# Designing a nanobody against an Acinetobacter DUF2845 domain-containing protein

Target: MKYLIFGVILAFCTTAYAANDSRSVRSPDGVIVILGDSRQKVLDAFRRDRPISVNNYFLDDGRVYGRATDYVYQVDNSNYTITVLRERVYRISWERR

Starting nanobody, numbered sequentially: QVQLVESGGGLVQSGDSLRLSCTASGRSISSMLLGWYRQAPGKRRELVADISSVGDTFYADSVKGRFTISRDNTKDTVYLQMNSLKPEDTAVYYCNALDIPLGKDYWGKGTQVTVSS

Co-folded model of the target and the binder:
């Protein structure tokens, strides 16, 4: 019998991370969006791109509070999530497809 | 640590003006996003206006043209000039500073603005 090492149970060293933080993203139209930019700047930068998803929620993590929107766009080979908290880009994260 | 103290609230009549001030102590807030929020009884706190560290402003639709946000980084102070006040503007107004890289909000205790008709 061969076993497979799945005792690895989820060995932490073989787990790929799902997302990475960034301070900026360049839209396919070449517009750079950075932390602190307005919601409108995001919409304008991606006006020719349909988002993969748009999710509205209330963010409450003990440090920040407010209405938030995650805009997910494909940029090159990655999915970028732009989190707008209270009208400002609060977080940009990405994950390879 | 940042402490925010608002001032300038009060009771006024419809059509009047007020200027709110909020001064920070502890750390400089010159690199932070500064804003004014308001909460009427029974409602969630809502954004009124904010201003980025480089002066880019945002206003809620309900206050555009009537309210003006500004900042004086040398005094660690943010202002809200409120003109043409309406009874619907009655609320507790809160100052906010957001350090985005740290993911940390700082809030004042609020100042009451009451607009009678």
């Amino acid at each position: 019998m061969k076993y497979l090492i799945f005792g690895v149970i989820l060995a932490f060293c073989t787990t790929a991370y799902a997302a990475n933080d960034s301070r900026s993203v360049r839209s396919p139209d070449g517009v750079i969006v950075i932390l602190g930019d307005s919601r409108q700047k995001v919409l304008d930068a991606f006006r020719r791109d349909r988002p993969i998803s748009v999710n509205n929620y209330f963010l409450d993590d003990g440090r920040v509070y407010g209405r938030a929107t995650d805009y997910v766009y494909q940029v090159d080979n990655s999915n970028y999530t732009i989190t707008v908290l209270r009208e400002r880009v609060y977080r940009i994260s990405w994950e390879r497809r | 640590q940042v402490q925010l103290v608002e001032s300038g609230g009060g009771l006024v009549q419809s059509g009047d003006s007020l200027r709110l001030s909020c001064t920070a102590s502890g750390r400089s807030i010159s690199s932070m996003l500064l804003g004014w929020y308001r909460q009427a009884p029974g409602k969630r706190r809502e954004l009124v206006a904010d201003i980025s560290s480089v002066g880019d402003t945002f206003y809620a639709d309900s206050v555009k043209g009537r309210f003006t946000i500004s900042r004086d980084n040398t005094k660690d102070t943010v202002y809200l000039q409120m003109n043409s006040l309406k009874p619907e503007d009655t609320a507790v107004y809160y100052c906010n500073a957001l350090d985005i890289p740290l993911g940390k909000d700082y809030w004042g205790k609020g100042t009451q603005v009451t607009v009678s008709s």

All structures and binding effects here are computed, not measured.

## Variant 1

Suppose the binder carried T to E at position 57, F to R at 58 and G to W at 103. Would its predicted binding be poorer?

Yes, much poorer. In the baseline, CDR2's F58 rests against target E87, while T57 and CDR3's G103 only graze the target. The variant has no reliable pose, and no mutation can be singled out.

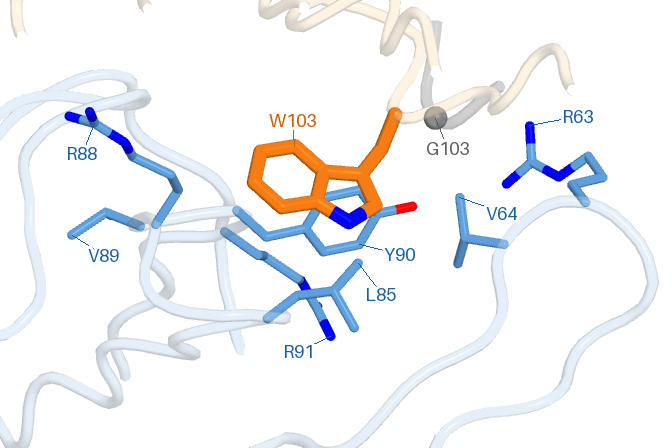
G to W at position 103, overlaid on the baseline pose near R63, V64 and Y90, with the old side chain gray, the new orange and target residues blue. Dashes in these pictures mark polar contacts in a single prediction; some don't hold up in repeat predictions, and the text doesn't count them.

## Variant 2

How would G to E at position 103 alone change predicted engagement?

It weakens engagement. The glutamate gains a salt bridge with target R91, packing on Y90 and a backbone hydrogen bond to R63. However, it approaches target D61, whose repulsion may outweigh these gains.

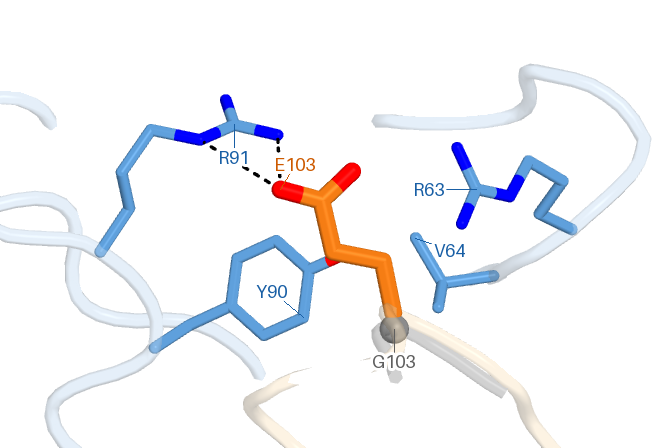
G to E at position 103, with target R63, Y90 and R91.

## Variant 3

Does I to T at position 100 tighten or loosen the modelled complex?

It loosens it greatly, leaving no dependable pose. CDR3's I100 nestles against target L35 and Y90, a hydrophobic patch that smaller, polar threonine probably covers poorly.

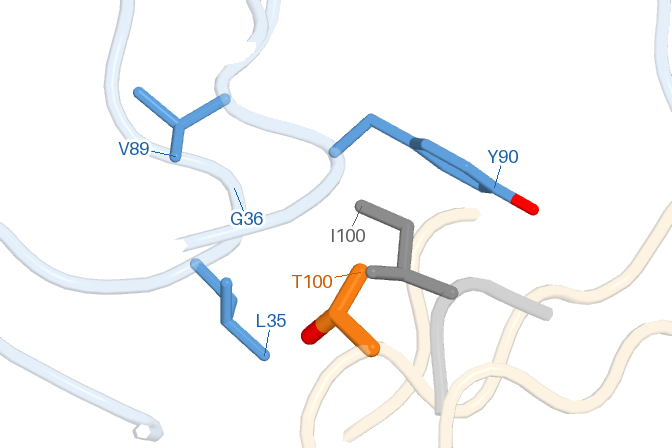
I to T at position 100, with target L35 and Y90.

## Variant 4

Does P to Y at position 101 strengthen the binder's predicted hold?

No, it gets much weaker. This CDR3 proline only brushes target R23, whereas tyrosine packs against it and forms a hydrogen bond. The contacts do not explain the loss; proline's rigidity may shape the loop.

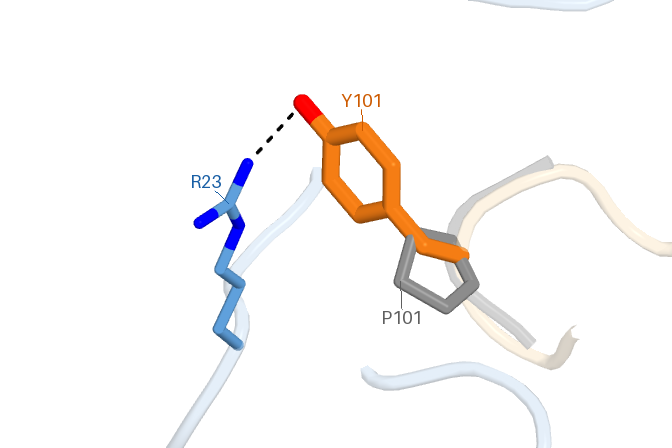
P to Y at position 101, with target R23.

## Variant 5

Suppose L to Q at position 98 were present. Would predicted binding suffer?

Yes, severely. CDR3's L98 leans on target Y90, while glutamine merely skims it and nearby residues. The aromatic ring seems to need a nonpolar partner.

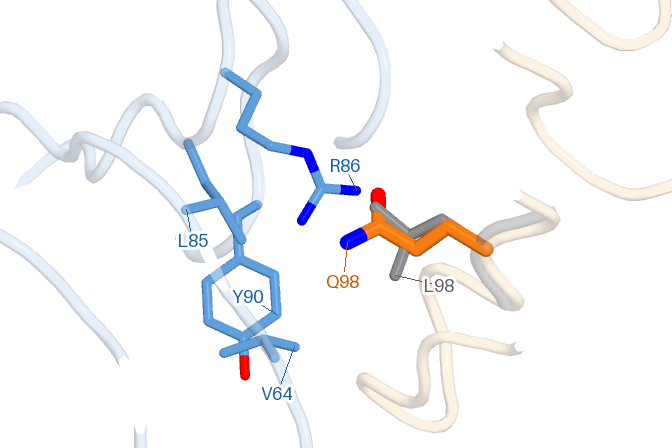
L to Q at position 98, with target V64, R86 and Y90.

## Variant 6

How would I to V at position 100 affect modelled engagement?

It weakens it sharply, and the pose becomes uncertain. Valine is hydrophobic but one carbon smaller, so reaching target L35 and Y90 apparently takes size too.

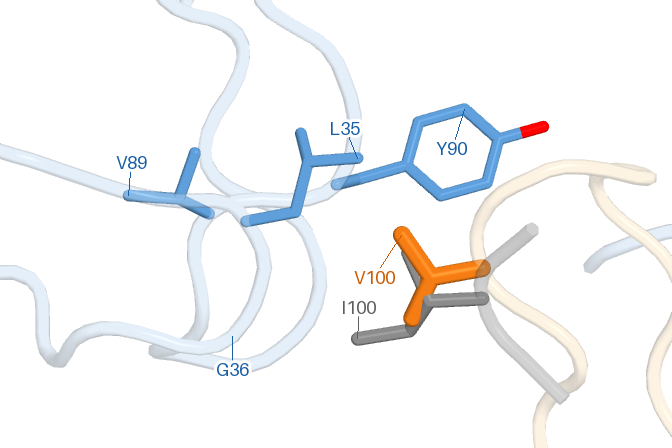
I to V at position 100, with target L35 and Y90.

## Variant 7

Do D to E at position 50 and T to R at 57 tighten or loosen the computed complex?

They loosen it greatly, with no trustworthy pose. CDR2's D50 forms a salt bridge with target R88. Glutamate may be too long, or the new arginine may repel R88.

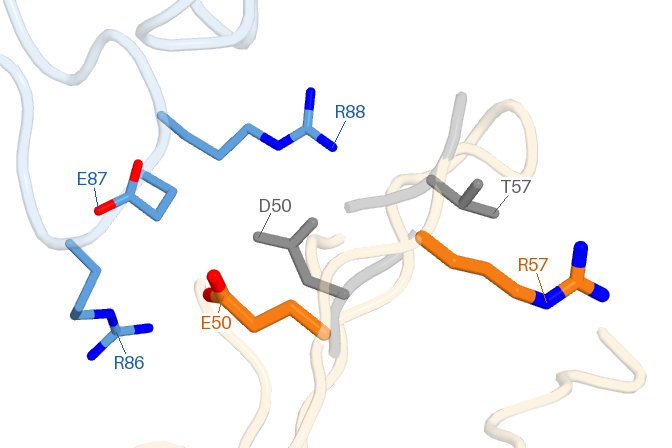
D to E at position 50 and T to R at 57, with target R86, E87 and R88.

## Variant 8

Does D to P at position 50 strengthen predicted binding?

No, binding is far weaker and the pose unresolved. Proline cannot replace the salt bridge to target R88 and may distort the binder's strand.

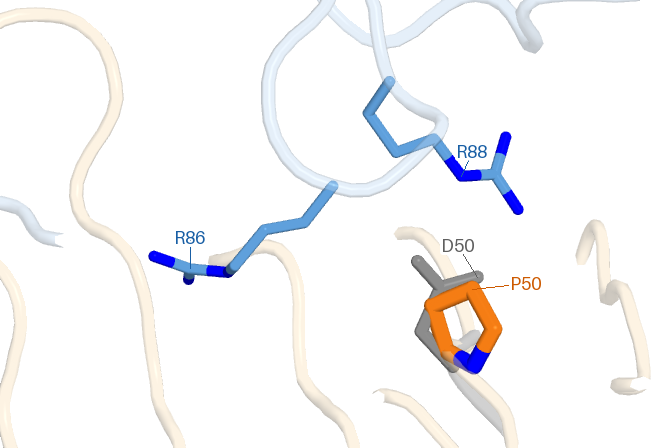
D to P at position 50, overlaid on the baseline pose near target R86 and R88.

## Variant 9

Suppose CDR3 carried L to Q at position 98, I to L at 100 and L to I at 102. Would predicted binding decline?

Yes, steeply. Positions 98 and 100 both lose their packing on target Y90, though L100 still meets L35. Position 102 keeps its backbone hydrogen bond to target R63. Q98 is already damaging alone, so the other effects are unclear.

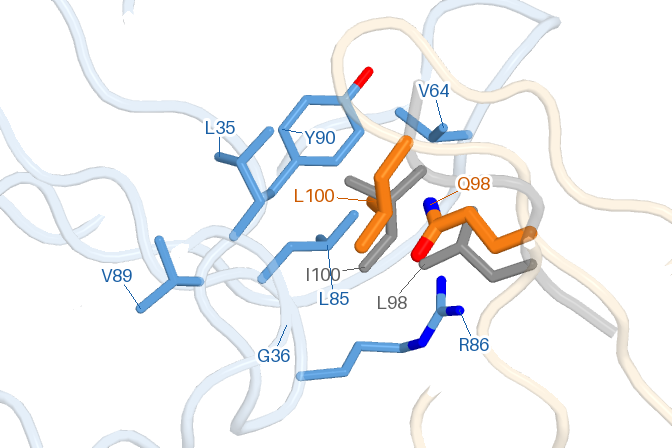
L to Q at position 98 and I to L at 100, with target L35 and Y90.

## Variant 10

How would S to N at position 52, D to S at 56 and G to R at 103 change predicted engagement?

They strengthen it, and this becomes the baseline. In CDR2, N52 gains a hydrogen bond to the backbone of target G36, and S56 trades a salt bridge with R88 for a hydrogen bond. R103 pairs with target D21 and lies against Y90, despite nearby R91. Binder L98 loses its Y90 packing and D105 its backbone bond to R63. The mutations' separate contributions are unknown.

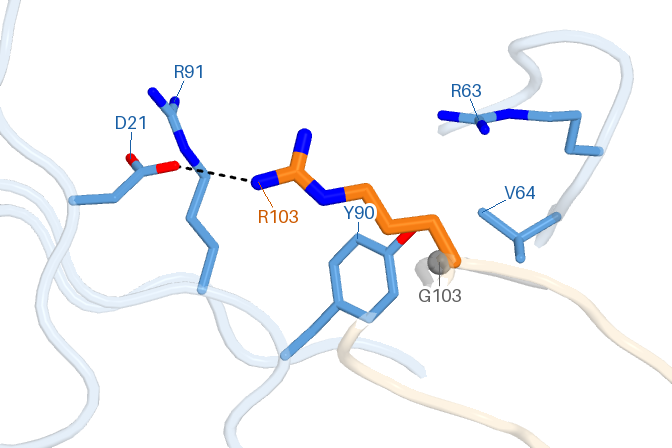
G to R at position 103, with target D21, Y90 and R91.

## Variant 11

In the model, do D to L at position 50 and N to R at 96 tighten or loosen the complex?

They loosen it drastically, and no convincing pose emerges. Leucine cannot form D50's salt bridge to target R88. In CDR3, arginine replaces a hydrogen-bond partner of target R86 with a like charge. Either could be responsible.

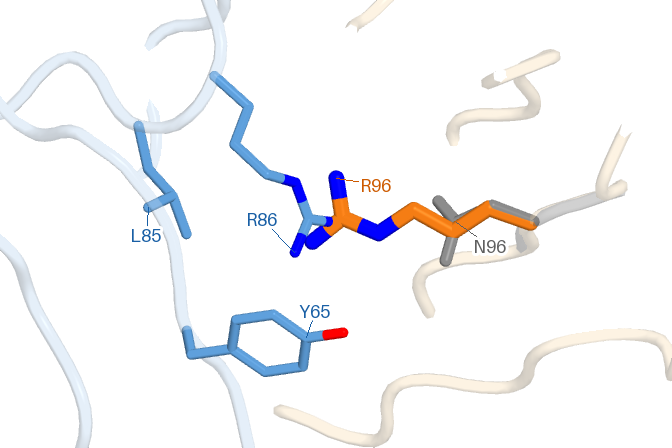
N to R at position 96, overlaid on the baseline pose near target Y65 and R86.

## Variant 12

Do D to I at position 50 and K to W at 104 strengthen the predicted hold?

No, it is much weaker, with no reliable pose. CDR3's K104 hardly reaches target V64, so losing the polar partner of R88 is the likelier cause, though tryptophan's bulk may contribute.

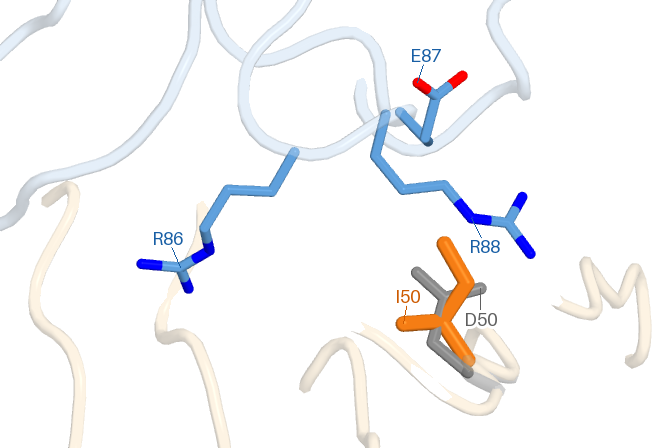
D to I at position 50, overlaid on the baseline pose near target R86, E87 and R88.

## Variant 13

Suppose only K to E at position 104 were introduced. Would predicted binding be poorer?

No, better, and the mutation is kept. E104 makes no lasting target contact. Binder L98 gains packing on target V64, while R103 loses its bridge to D21. Reversing the charge near this arginine-rich surface may help indirectly.

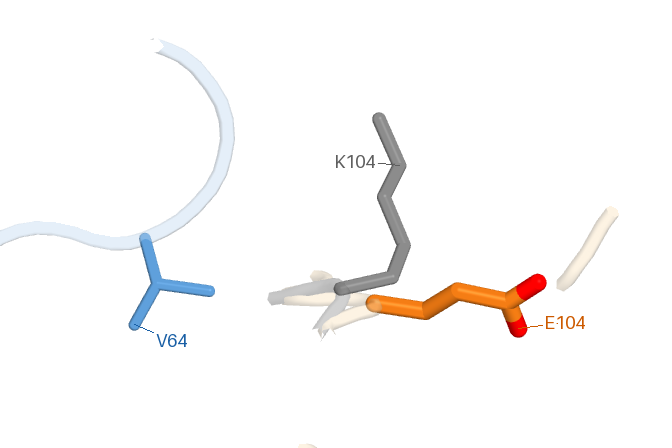
K to E at position 104, with target V64.

## Variant 14

How would R to D at position 103 alter computed engagement?

It weakens engagement. Aspartate swaps packing on target Y90 for a hydrogen bond and rests against R63, while binder L98 leaves V64. Like the earlier glutamate, it lies near target D61, again suggesting repulsion.

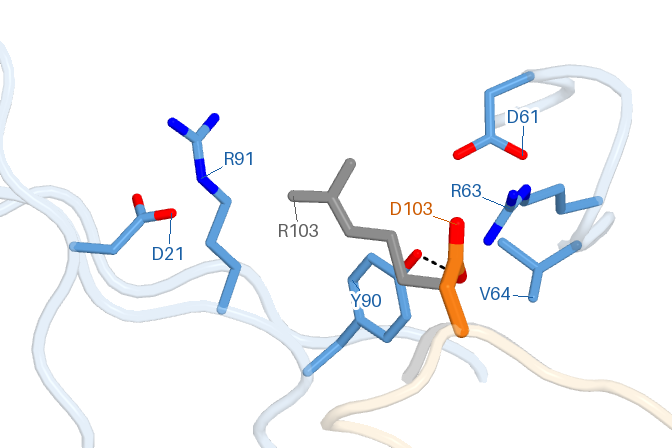
R to D at position 103, with target D61, R63 and Y90.

## Variant 15

Do D to N at position 50 and F to N at 58 tighten or loosen the modelled complex?

They tighten it, giving a new baseline. N50 replaces the salt bridge with hydrogen bonds to target R88 and the backbone of R86. N58 exchanges packing on target E87 for a bond to its backbone. Amides, which both donate and accept hydrogen bonds, seem suited to this exposed backbone, though neither mutation is tested alone. Binder R103 also regains its bridge to D21, while Y37 loses its bond to R86.

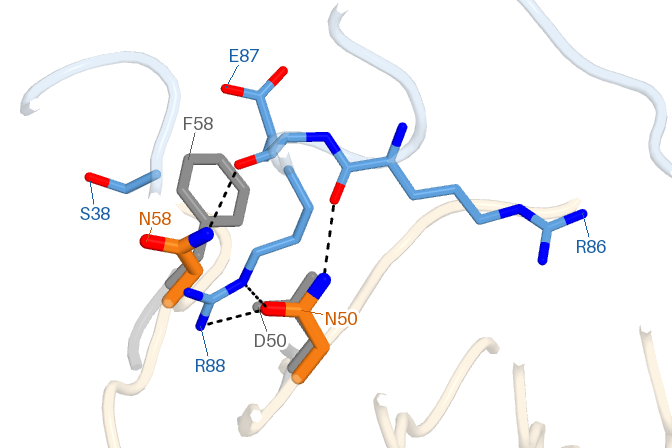
D to N at position 50 and F to N at 58, with target R86, E87 and R88.

## Variant 16

Do N to D at position 52, T to E at 57 and L to E at 98 strengthen predicted binding?

No, it falls sharply and the pose is uncertain. The mutations remove the amide bonded to target G36 and the leucine against V64 and Y90. Added negative charge apparently cannot compensate, even beside so many arginines.

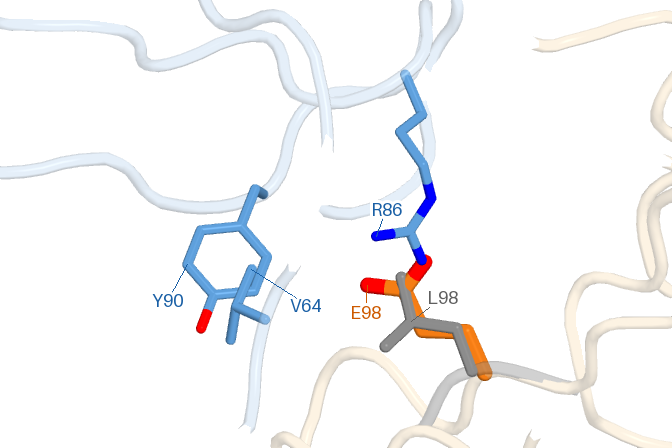
L to E at position 98, with target V64, R86 and Y90.

## Variant 17

Suppose N to D at position 96 and R to D at 103 were present. Would predicted binding worsen?

Yes, greatly. D96 turns a hydrogen bond with target R86 into a salt bridge, and D103 pairs with R63. However, R103's bridges to target D21 and D61 disappear, as do the contacts of binder L47 and N58 with E87. These losses presumably dominate.

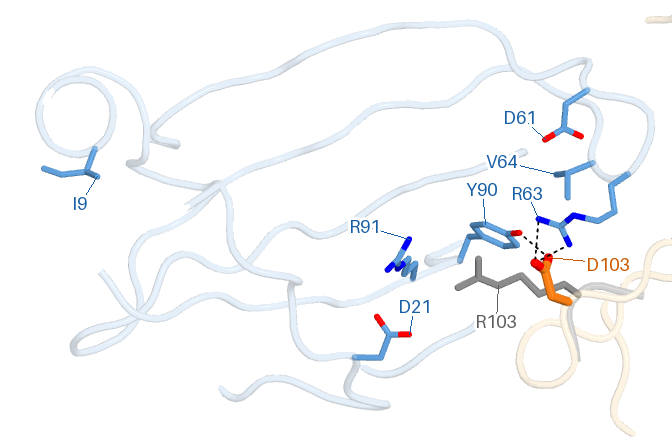
R to D at position 103, with target D21, D61, R63 and Y90.

## Variant 18

How would L to A at positions 33 and 98 change predicted engagement?

They weaken it greatly. CDR1's A33 still meets target R88, but A98 no longer packs against V64 or Y90. The pose shifts, and binder N50 and N52 lose their hydrogen bonds, suggesting that one or both leucines help seat the binder.

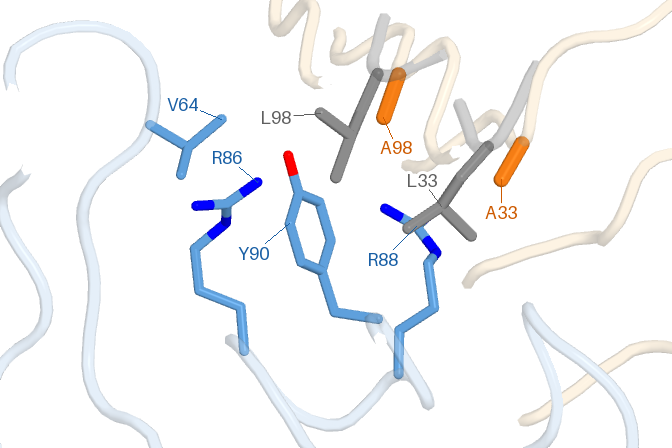
L to A at positions 33 and 98, with target V64, R88 and Y90.

## What the predictions favor

Variant 15 is the best overall, with a confidently modelled interface and far better predicted binding than the start. It carries N50, N52, S56, N58, R103 and E104.

Final sequence: QVQLVESGGGLVQSGDSLRLSCTASGRSISSMLLGWYRQAPGKRRELVANINSVGSTNYADSVKGRFTISRDNTKDTVYLQMNSLKPEDTAVYYCNALDIPLREDYWGKGTQVTVSS

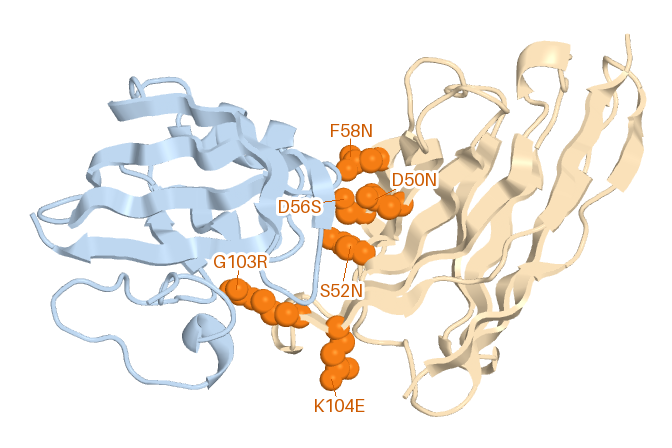
The final complex, with the target pale blue, the binder pale orange and side chains that differ from the start as orange spheres.

Around target R86, E87 and R88, the predictions favor compact polar side chains: binder N50, N52, S56, N58 and N96. Binder L33, Y37 and L47 add packing, and D105 forms a salt bridge with R86. Target L35, V64 and Y90 call for the hydrophobic bulk of binder L98 and I100, followed by proline at 101. Binder position 103 favors arginine, which reaches target D21 and D61, while 104 prefers glutamate to lysine.

The predictions argue against smaller or polar residues at binder positions 98 and 100, tyrosine at 101 and acids at 103. Proline at 50 is disfavored, as hydrophobic residues there probably are. An added salt bridge is not enough when other contacts are lost.